# A minibinder on a xylose isomerase-like TIM barrel

The surface we are looking at combines a helical face, the edge of a β-sheet and the loops around them. It offers nonpolar side chains and backbone hydrogen-bonding groups, with charged residues nearby. It belongs to our target, a xylose isomerase-like TIM barrel domain-containing protein from Eubacteriales.

The target sequence: MVVHSGSCAKISRQQALQLAADTLQRALRQMDEEGLGHIHLCPETMGKLNQLGDLEEVLTLCTLDERLIPCIDFGHLNARSFGALCQPKGMEPIFEHMEQLLGNERMRNFHAHFSKIEYTQPGGEKRHLTFADTVFGPSFEPLAELLCKKNASPTIICESAGTQAEDALWMKEFYQDCLRQQGGKSE

Our starting binder, 65 residues long: MKIILGFDVTEDEFIEVAKIFEDKGLPFDVRVGFDYETGEAIFSFYVDVAQLDDETLKFVESFRR

Modelled complex:
């Protein structure tokens, strides 16, 4: 529940971002003190407008330390934008922004969640679907092509409702075919 | 096939849980989400169930409720 008072304003989005940054930096310092400095933390893009974690916010947080790896949830980003990732070249801005803020090497090594997600306007995310769905996206094929073009190798978790293993295998096979067609690194 | 177990901990719990997993040599992923109004963080651990012994599984299950 959002609390708003005419006598006392709650924190702004920018203040919330600063608090999130402070929390991450505190966690990283504690990790260093405890011999856990090699662990990565993955701030995640969220599917609702009232959650901290749009693409710019997550990437901004990740600039604080190289151990902060963005977790790009393509289902959430598509759902919150009412299908923008399904448009021609709709996923390209995500990669461009990651490279701009974090550099090419970090853009090549991000974490991702992937699933098709049912959404409504203005509500956004409603529920996870499977790759059998033909109404809602995002579709993996454009992502796979971009990964090959950008020479990116993210860790991808499939979040399909009930068919995670089958859909994940399909993604793996499709991506490997993309690599073979490029004559690339398909060992 | 991998079965991934996910559970959430608070900032105060994060280091203790991470140390337990590290000491046992268990691979894990951590995702971080933030409450918009307070900036509070939730740390979500993801681990392959097949790599957990019975003691660790019981420990992890104590956080799922």
């Amino acid at each position: 529940m959002v609390v708003h008072s005419g006598s006392c304003a709650k924190i702004s989005r920018q203040q919330a971002l600063q608090l999130a940054a402070d929390t991450l930096q505190r966690a990283l310092r504690q990790m260093d003190e405890e011999g856990l400095g090699h662990i990565h933390l993955c701030p995640e893009t969220m599917g609702k407008l009232n959650q901290l974690g749009d693409l710019e916010e997550v990437l901004t947080l990740c600039t604080l330390d190289e151990r902060l790896i963005p977790c790009i949830d393509f289902g959430h980003l598509n759902a919150r934008s009412f299908g923008a990732l399904c448009q021609p070249k709709g996923m390209e801005p995500i990669f461009e922004h990651m490279e701009q803020l974090l550099g090419n090497e970090r853009m090549r090594n991000f974490h991702a969640h992937f699933s098709k997600i049912e959404y409504t306007q203005p509500g956004g995310e409603k529920r996870h679907l499977t790759f059998a769905d033909t109404v809602f996206g995002p579709s993996f094929e454009p992502l796979a092509e971009l990964l090959c073009k950008k020479n990116a190798s993210p860790t991808i978790i499939c979040e399909s409702a009930g068919t995670q293993a089958e859909d994940a295998l399909w993604m793996k096979e499709f991506y490997q075919d993309c690599l073979r067609q490029q004559g690339g690194k398909s060992e | 096939m991998k079965i991934i177990l996910g559970f959430d901990v608070t900032e105060d719990e994060f280091i203790e849980v991470a140390k337990i997993f590290e000491d046992k040599g268990l691979p894990f992923d951590v995702r971080v989400g933030f409450d918009y109004e307070t900036g509070e963080a939730i740390f979500s651990f993801y681990v392959d169930v097949a790599q957990l012994d019975d003691e660790t599984l019981k420990f992890v299950e104590s956080f799922r409720r």

Every structure and binding effect here is computed, and nothing has been measured. Mutations are always in the binder, and each trial is compared with the best design so far.

## Trial 1: Gly39→Trp

We begin on the binder's third strand, where Gly39 just grazes target Ile11, Leu19, Ala20 and Thr23. With tryptophan there, predicted affinity is essentially unchanged. The ring meets target Ala16, while binder Tyr36 loses target Leu52, so gain and loss may cancel. We keep glycine.

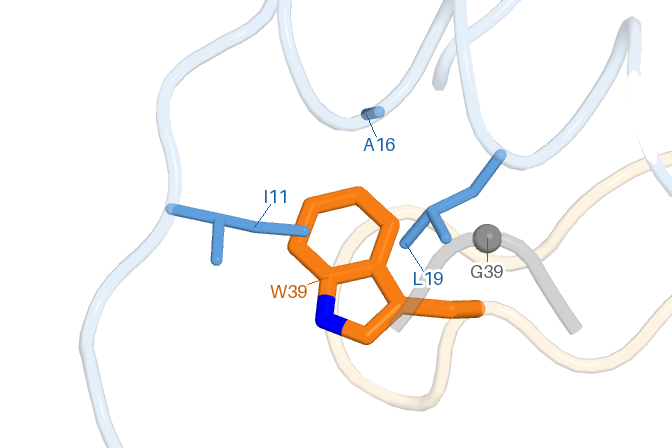
Gly39→Trp near target Ile11, Ala16 and Leu19, with the old side chain gray, the new one orange and target residues blue, as in all close-ups. Only one of the repeated predictions is pictured each time, with dashes for its possible hydrogen bonds; the text follows the consensus of the predictions, so the two can differ.

## Trial 2: Val32→Arg

Val32, on the binder's second strand, rests against target Leu24, and its backbone hydrogen-bonds to target Cys42 and Glu44. Arginine is predicted to weaken binding sharply. The binder can no longer be placed with confidence, probably because a long, charged side chain fits poorly in this nonpolar spot. Valine stays.

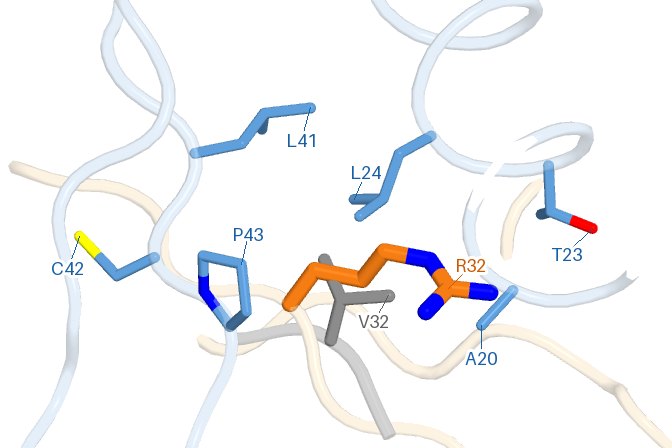
Val32→Arg with target Ala20, Thr23, Leu24 and Leu41 to Pro43.

## Trial 3: Phe14→Glu and Lys19→Arg

In the binder's first helix, Phe14 lies against target Met31 and Leu41, while Lys19 touches target Leu36 and forms a salt bridge with target Glu34. The pair is computed to be unfavorable, and we drop it. Arg19 keeps the salt bridge but loses the packing, and Glu14 hardly reaches the ring's former partners. Putting charge on a greasy patch is the likelier cost, though the mutations are not separated.

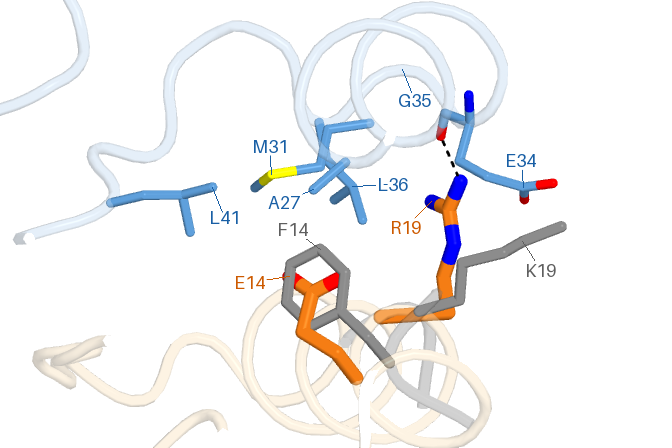
Phe14→Glu and Lys19→Arg with target residues including Met31, Glu34, Leu36 and Leu41.

## Trial 4: Phe43→Val

Phe43 extends from the binder's third strand to target Ala27 and Leu41. With valine, the modelled interaction gets weaker. No reliable binding arrangement emerges, which suggests that being hydrophobic is not enough and the ring's size matters. We retain phenylalanine.

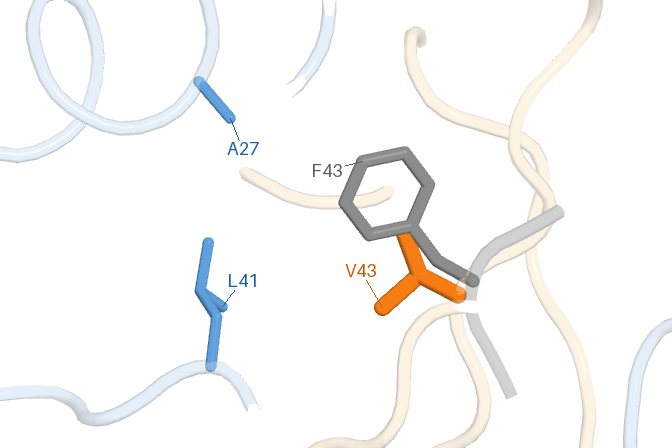
Phe43→Val beside target Ala27 and Leu41.

## Trial 5: Glu37→Arg and Phe43→Met

Now we pair a mutation of Phe43, the ring against target Ala27 and Leu41, with one of Glu37, a loop residue that brushes target Ile11. This design underperforms in silico and is set aside. Arg37 only skims target Lys10 and Ile11, and Met43 keeps just a faint touch on Ala27. Lost ring packing could explain the result, but arginine may contribute.

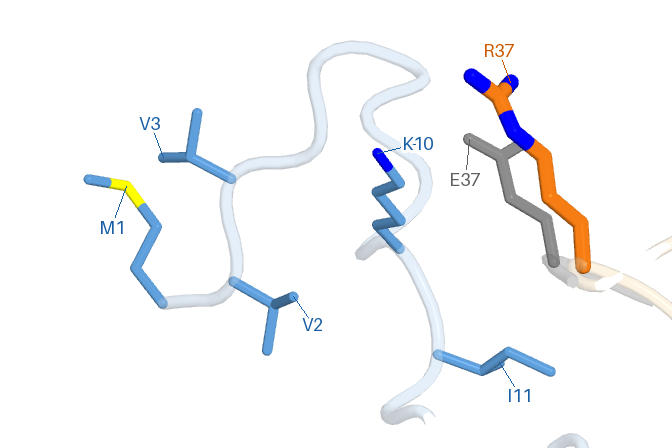
Glu37→Arg near target Met1 to Val3, Lys10 and Ile11.

## Trial 6: Glu11→Lys and Glu37→Gln

Glu11, in the binder's first helix, forms a salt bridge with target Arg26, while Glu37 sits lightly by target Ile11. Predicted affinity decreases with these mutations, so neither is kept. Gln37 gains contact with target Lys10, but Lys11 loses the bridge and scarcely touches target Thr23. Reversing the charge opposite an arginine is the plausible cause.

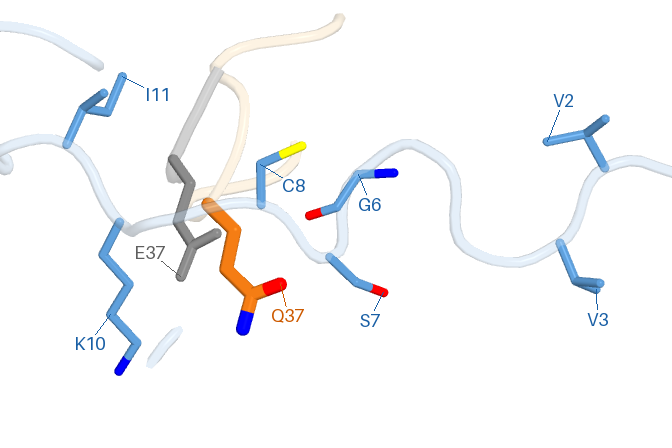
Glu37→Gln near target residues including Cys8, Lys10 and Ile11.

## Trial 7: Phe34→Leu

Phe34, on the binder's second strand, nestles among target Ala20, Leu24, Leu52 and Leu61. Leucine is predicted to weaken binding. It still reaches Ala20 and Leu52 but lets go of Leu24 and Leu61, apparently leaving this hydrophobic pocket underfilled. The ring remains.

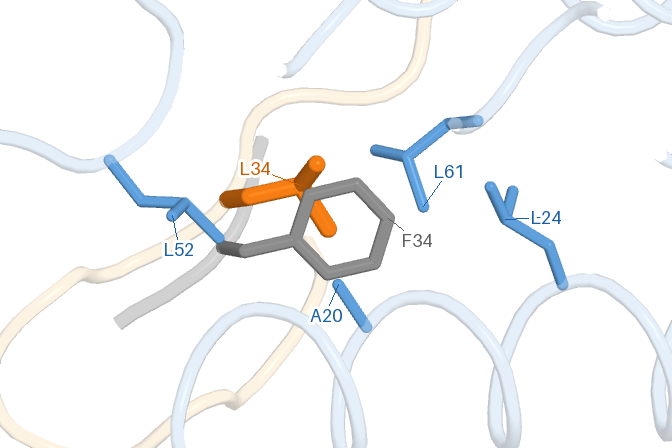
Phe34→Leu among target Ala20, Leu24, Leu52 and Leu61.

## Trial 8: Phe43→Gln

We return to Phe43 and its target partners, Ala27 and Leu41. Glutamine is computed to be unfavorable and is discarded. The binder's placement becomes uncertain. Like valine and methionine, glutamine lacks a broad nonpolar face, and its amide probably suits these neighbours poorly.

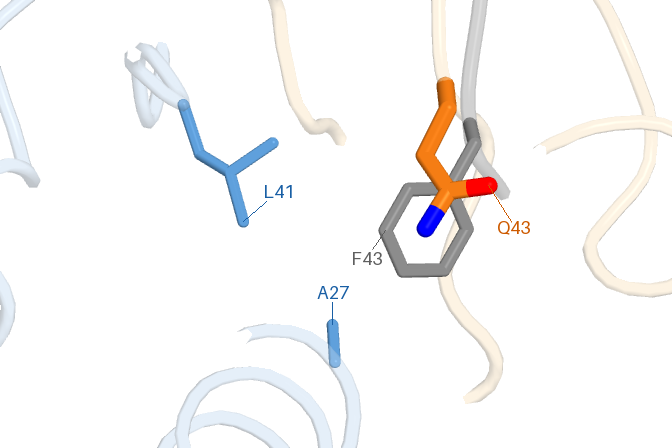
Phe43→Gln beside target Ala27 and Leu41.

## Trial 9: Val32→Thr and Glu37→Arg

Val32 touches target Leu24 where the strands pair, and Glu37 grazes target Ile11. Mutated together, they give a weaker modelled interaction, and we keep neither. No dependable docked structure results. Threonine has valine's shape but swaps a methyl for a hydroxyl, so polarity may again be the trouble, although Arg37 clouds that inference.

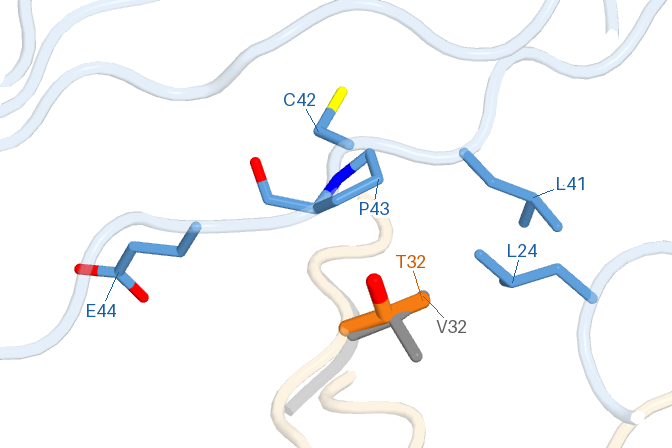
Val32→Thr with target Leu24 and Leu41 to Glu44.

## Trial 10: Ala41→Val

Ala41, on the binder's third strand, makes only slight contact with target Thr23. With valine, predicted affinity increases. Val41 sits against target Ala20 and Thr23, likely filling a small gap with a side chain well suited to strands.

Elsewhere, binder Glu11 gains target Thr23, and binder Val32 gains target Cys42 and Pro43. Binder Phe34, Tyr36 and Phe43 lose target Leu24, Leu52 and Leu41, respectively. This becomes the best design so far.

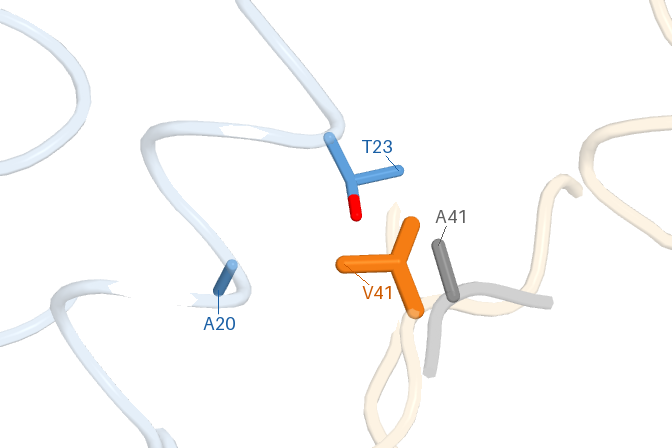
Ala41→Val beside target Ala20 and Thr23.

## Trial 11: Ile20→Val and Arg31→Val

Ile20, in the binder's first helix, has no lasting target contact. Arg31, on the second strand, touches target Cys71 and His113 and hydrogen-bonds to the histidine. The double mutant outperforms in silico, and we carry both mutations forward.

Val20 remains off the interface, while Val31 lies against target Glu44 and His113. Binder Asp29 picks up target His111 and binder Phe43 regains target Leu41, though binder Val32 loses target Pro43. Valine's strand preference may outweigh the lost hydrogen bond, but we cannot assign the credit to either mutation.

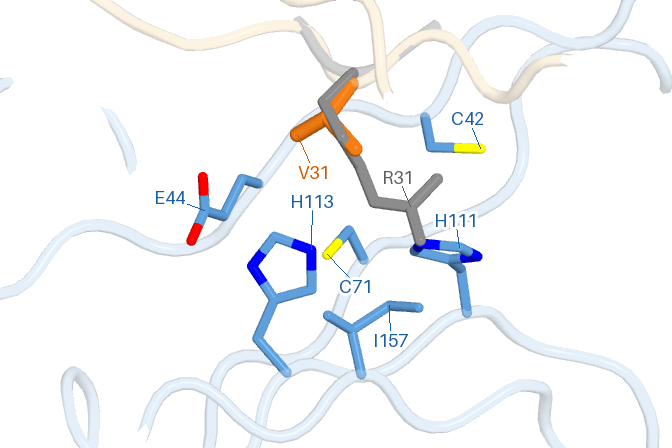
Arg31→Val with target residues including Glu44, Cys71 and His113.

## Trial 12: Asp29→Phe

Asp29, on the binder's second strand, now leans on target His111. Phenylalanine makes the modelled interaction weaker, so aspartate stays. The ring keeps His111 and adds target Ile157, and binder Tyr36 gains target Asn50. These added contacts do not explain the decline.

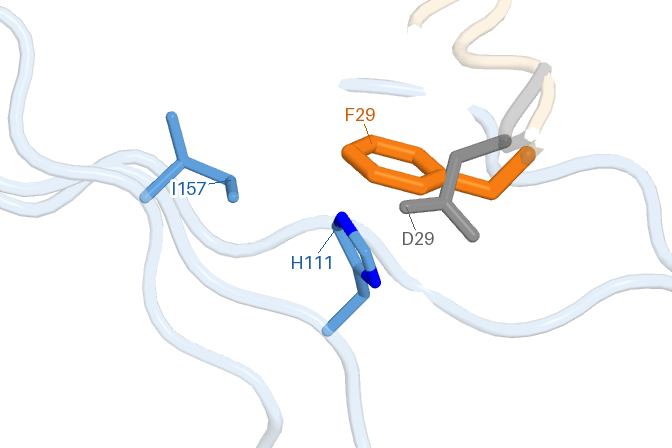
Asp29→Phe beside target His111 and Ile157.

## Trial 13: Ile15→Trp and Glu37→Leu

Helical Ile15 fits against target Gln30, Met31 and Glu34, while Glu37 now brushes target Val3. The combination is predicted to weaken binding and goes no further.

Trp15 trades Glu34 for target Ala27 and Leu36, and Leu37 reaches target Arg13 and Leu52. Despite gains elsewhere, binder Phe14, Glu22 and Tyr36 lose packing with target Ala27, His38 and Lys48, respectively. Perhaps the new bulk disturbs an existing fit, though either mutation could be responsible.

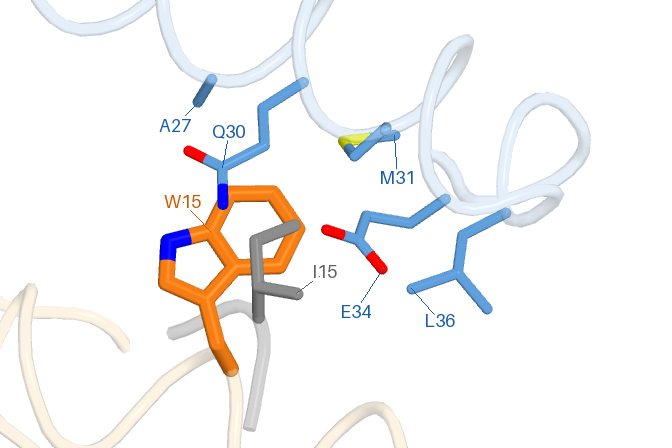
Ile15→Trp with target Ala27, Gln30, Met31, Glu34 and Leu36.

## Trial 14: Glu37→Lys

Here Glu37, with its glancing contact to target Val3, is mutated alone. Lysine leaves predicted affinity about where it was. It finds no stable partner, although binder Val32 recovers target Pro43. Charge seems to matter little in this loop position, hinting that the earlier pairs suffered from their other mutations. We keep glutamate.

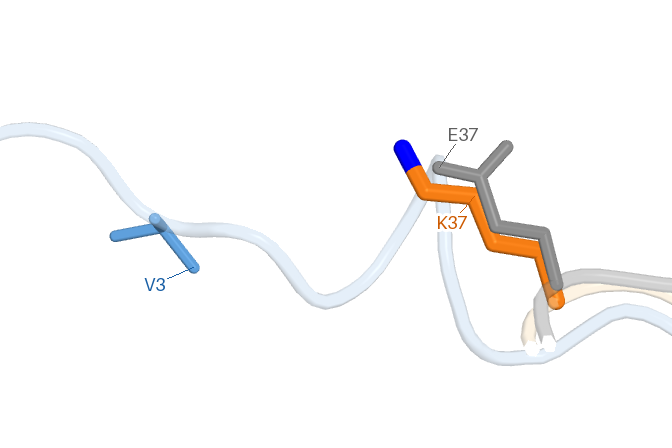
Glu37→Lys near target Val3.

## Trial 15: Phe28→Glu and Phe43→Ile

Phe28, in a binder loop, covers target Ile39, and Phe43 contacts target Ala27 and Leu41. Replacing both is computed to be strongly unfavorable, and the rings stay.

Glu28 still touches Ile39 and hydrogen-bonds to target His38, but Ile43 has no consistent contact. The binder shifts, making new hydrogen bonds to target His40 while binder Glu22 loses its bond to His38. The new polar contacts apparently cannot replace aromatic packing, though each mutation's share is unknown.

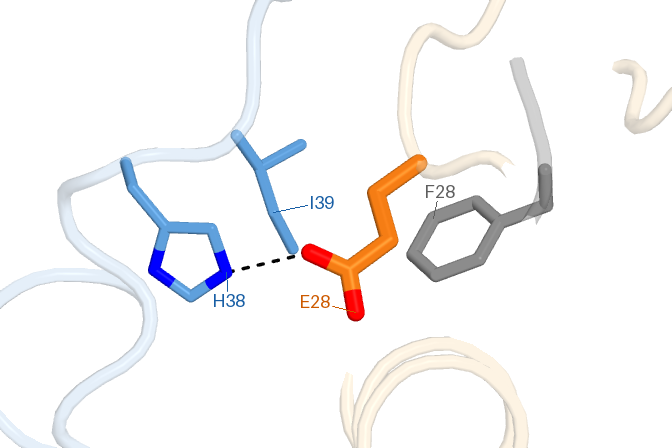
Phe28→Glu beside target His38 and Ile39.

## Trial 16: Ile3→Val and Ala18→Leu

Ile3, in a binder loop, makes no persistent target contact, and Ala18, in the first helix, only just reaches target Leu36 and Ile39. Together these mutations are predicted to strengthen binding, and both join the best design so far.

Val3 stays clear of the target, while Leu18 settles against target Met31, Leu36 and Ile39. Binder Val32 gains target Pro43, as binder Glu22 and Phe43 lose packing with target His38 and Leu41. Filling the hydrophobic patch is the likely benefit, although leucine is not tried alone.

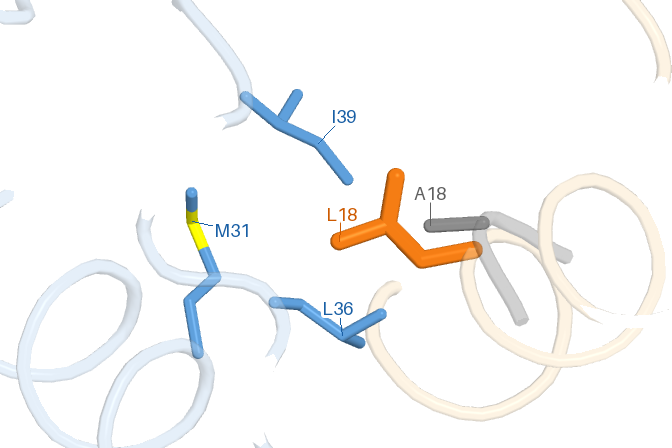
Ala18→Leu with target Met31, Leu36 and Ile39.

## Trial 17: Gly6→Glu

Gly6 lies on the binder's first strand, without regular target contact. Glutamate is computed to be roughly neutral. It too stays out of contact, which probably explains the indifference, and we leave glycine in place.

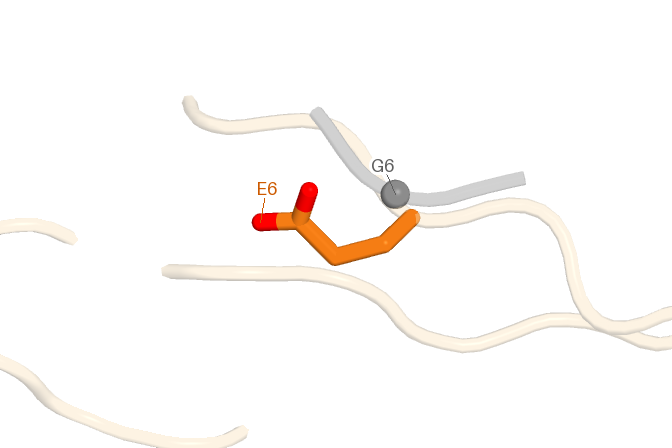
Gly6→Glu, with no target residue close enough to draw.

## Trial 18: Gly33→Ser and Thr38→Tyr

Gly33, on the binder's second strand, lightly touches target Met46, while loop residue Thr38 has no sustained contact. This pair underperforms in silico and is not adopted.

Ser33 presses against Met46, and Tyr38 skims target Gly6, Cys8 and Ile11. Meanwhile, binder Val32 loses target Pro43, and binder Phe34 loses a backbone hydrogen bond to target Gln51. Serine may crowd the strand between those residues, but tyrosine could also contribute.

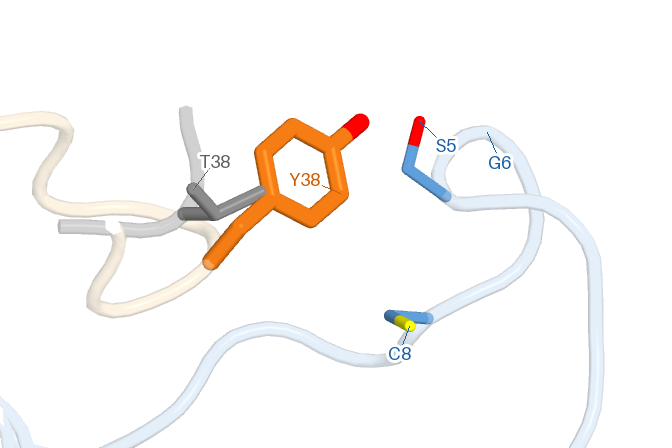
Thr38→Tyr near target Ser5, Gly6 and Cys8.

## What this target wants from a binder

The best design overall comes from trial 16 and carries Ile3→Val, Ala18→Leu, Ile20→Val, Arg31→Val and Ala41→Val. Its interface is confidently modelled, and its predicted binding is much stronger than the starting design's.

The final sequence: MKVILGFDVTEDEFIEVLKVFEDKGLPFDVVVGFDYETGEVIFSFYVDVAQLDDETLKFVESFRR

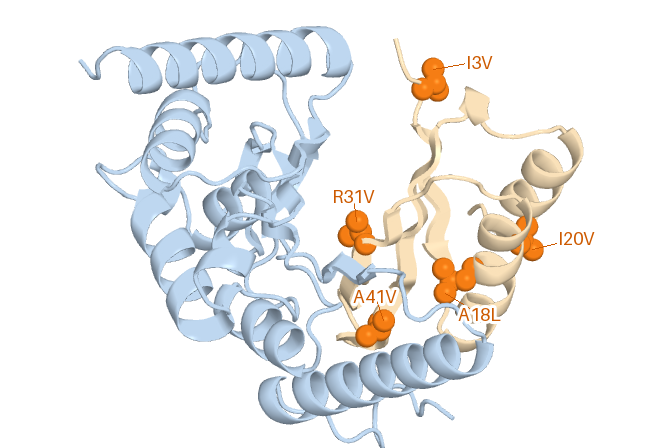
The whole final complex, with the target pale blue, the binder pale orange and side chains that differ from the start as orange spheres.

The predictions favor a binder strand paired with the target's sheet, with Val30 and Val32 making backbone hydrogen bonds to target Cys42, and Val32 also to Glu44. Binder position 32 does best small and nonpolar. Aromatic rings are preferred at binder position 34, in the pocket by target Ala20, Leu52 and Leu61, and at 43, by target Leu24 and Ala27.

Modest hydrophobic growth is favored where alanine falls short: binder Val41 against target Ala20 and Thr23 and, with less certainty, binder Leu18 against target Met31, Leu36 and Ile39. Paired mutations also support binder Phe14, Ile15 and Phe28 around that latter patch, and Val31 by target His113. Binder Glu11 and Lys19 supply complementary charges for target Arg26 and Glu34.

The predictions argue against shrinking the rings, putting polar groups into nonpolar sites, and adding bulk merely to collect contacts. The single mutations tried at binder positions 6, 37 and 39 change little, so the computed preferences centre on the paired strand and the close hydrophobic fit around it.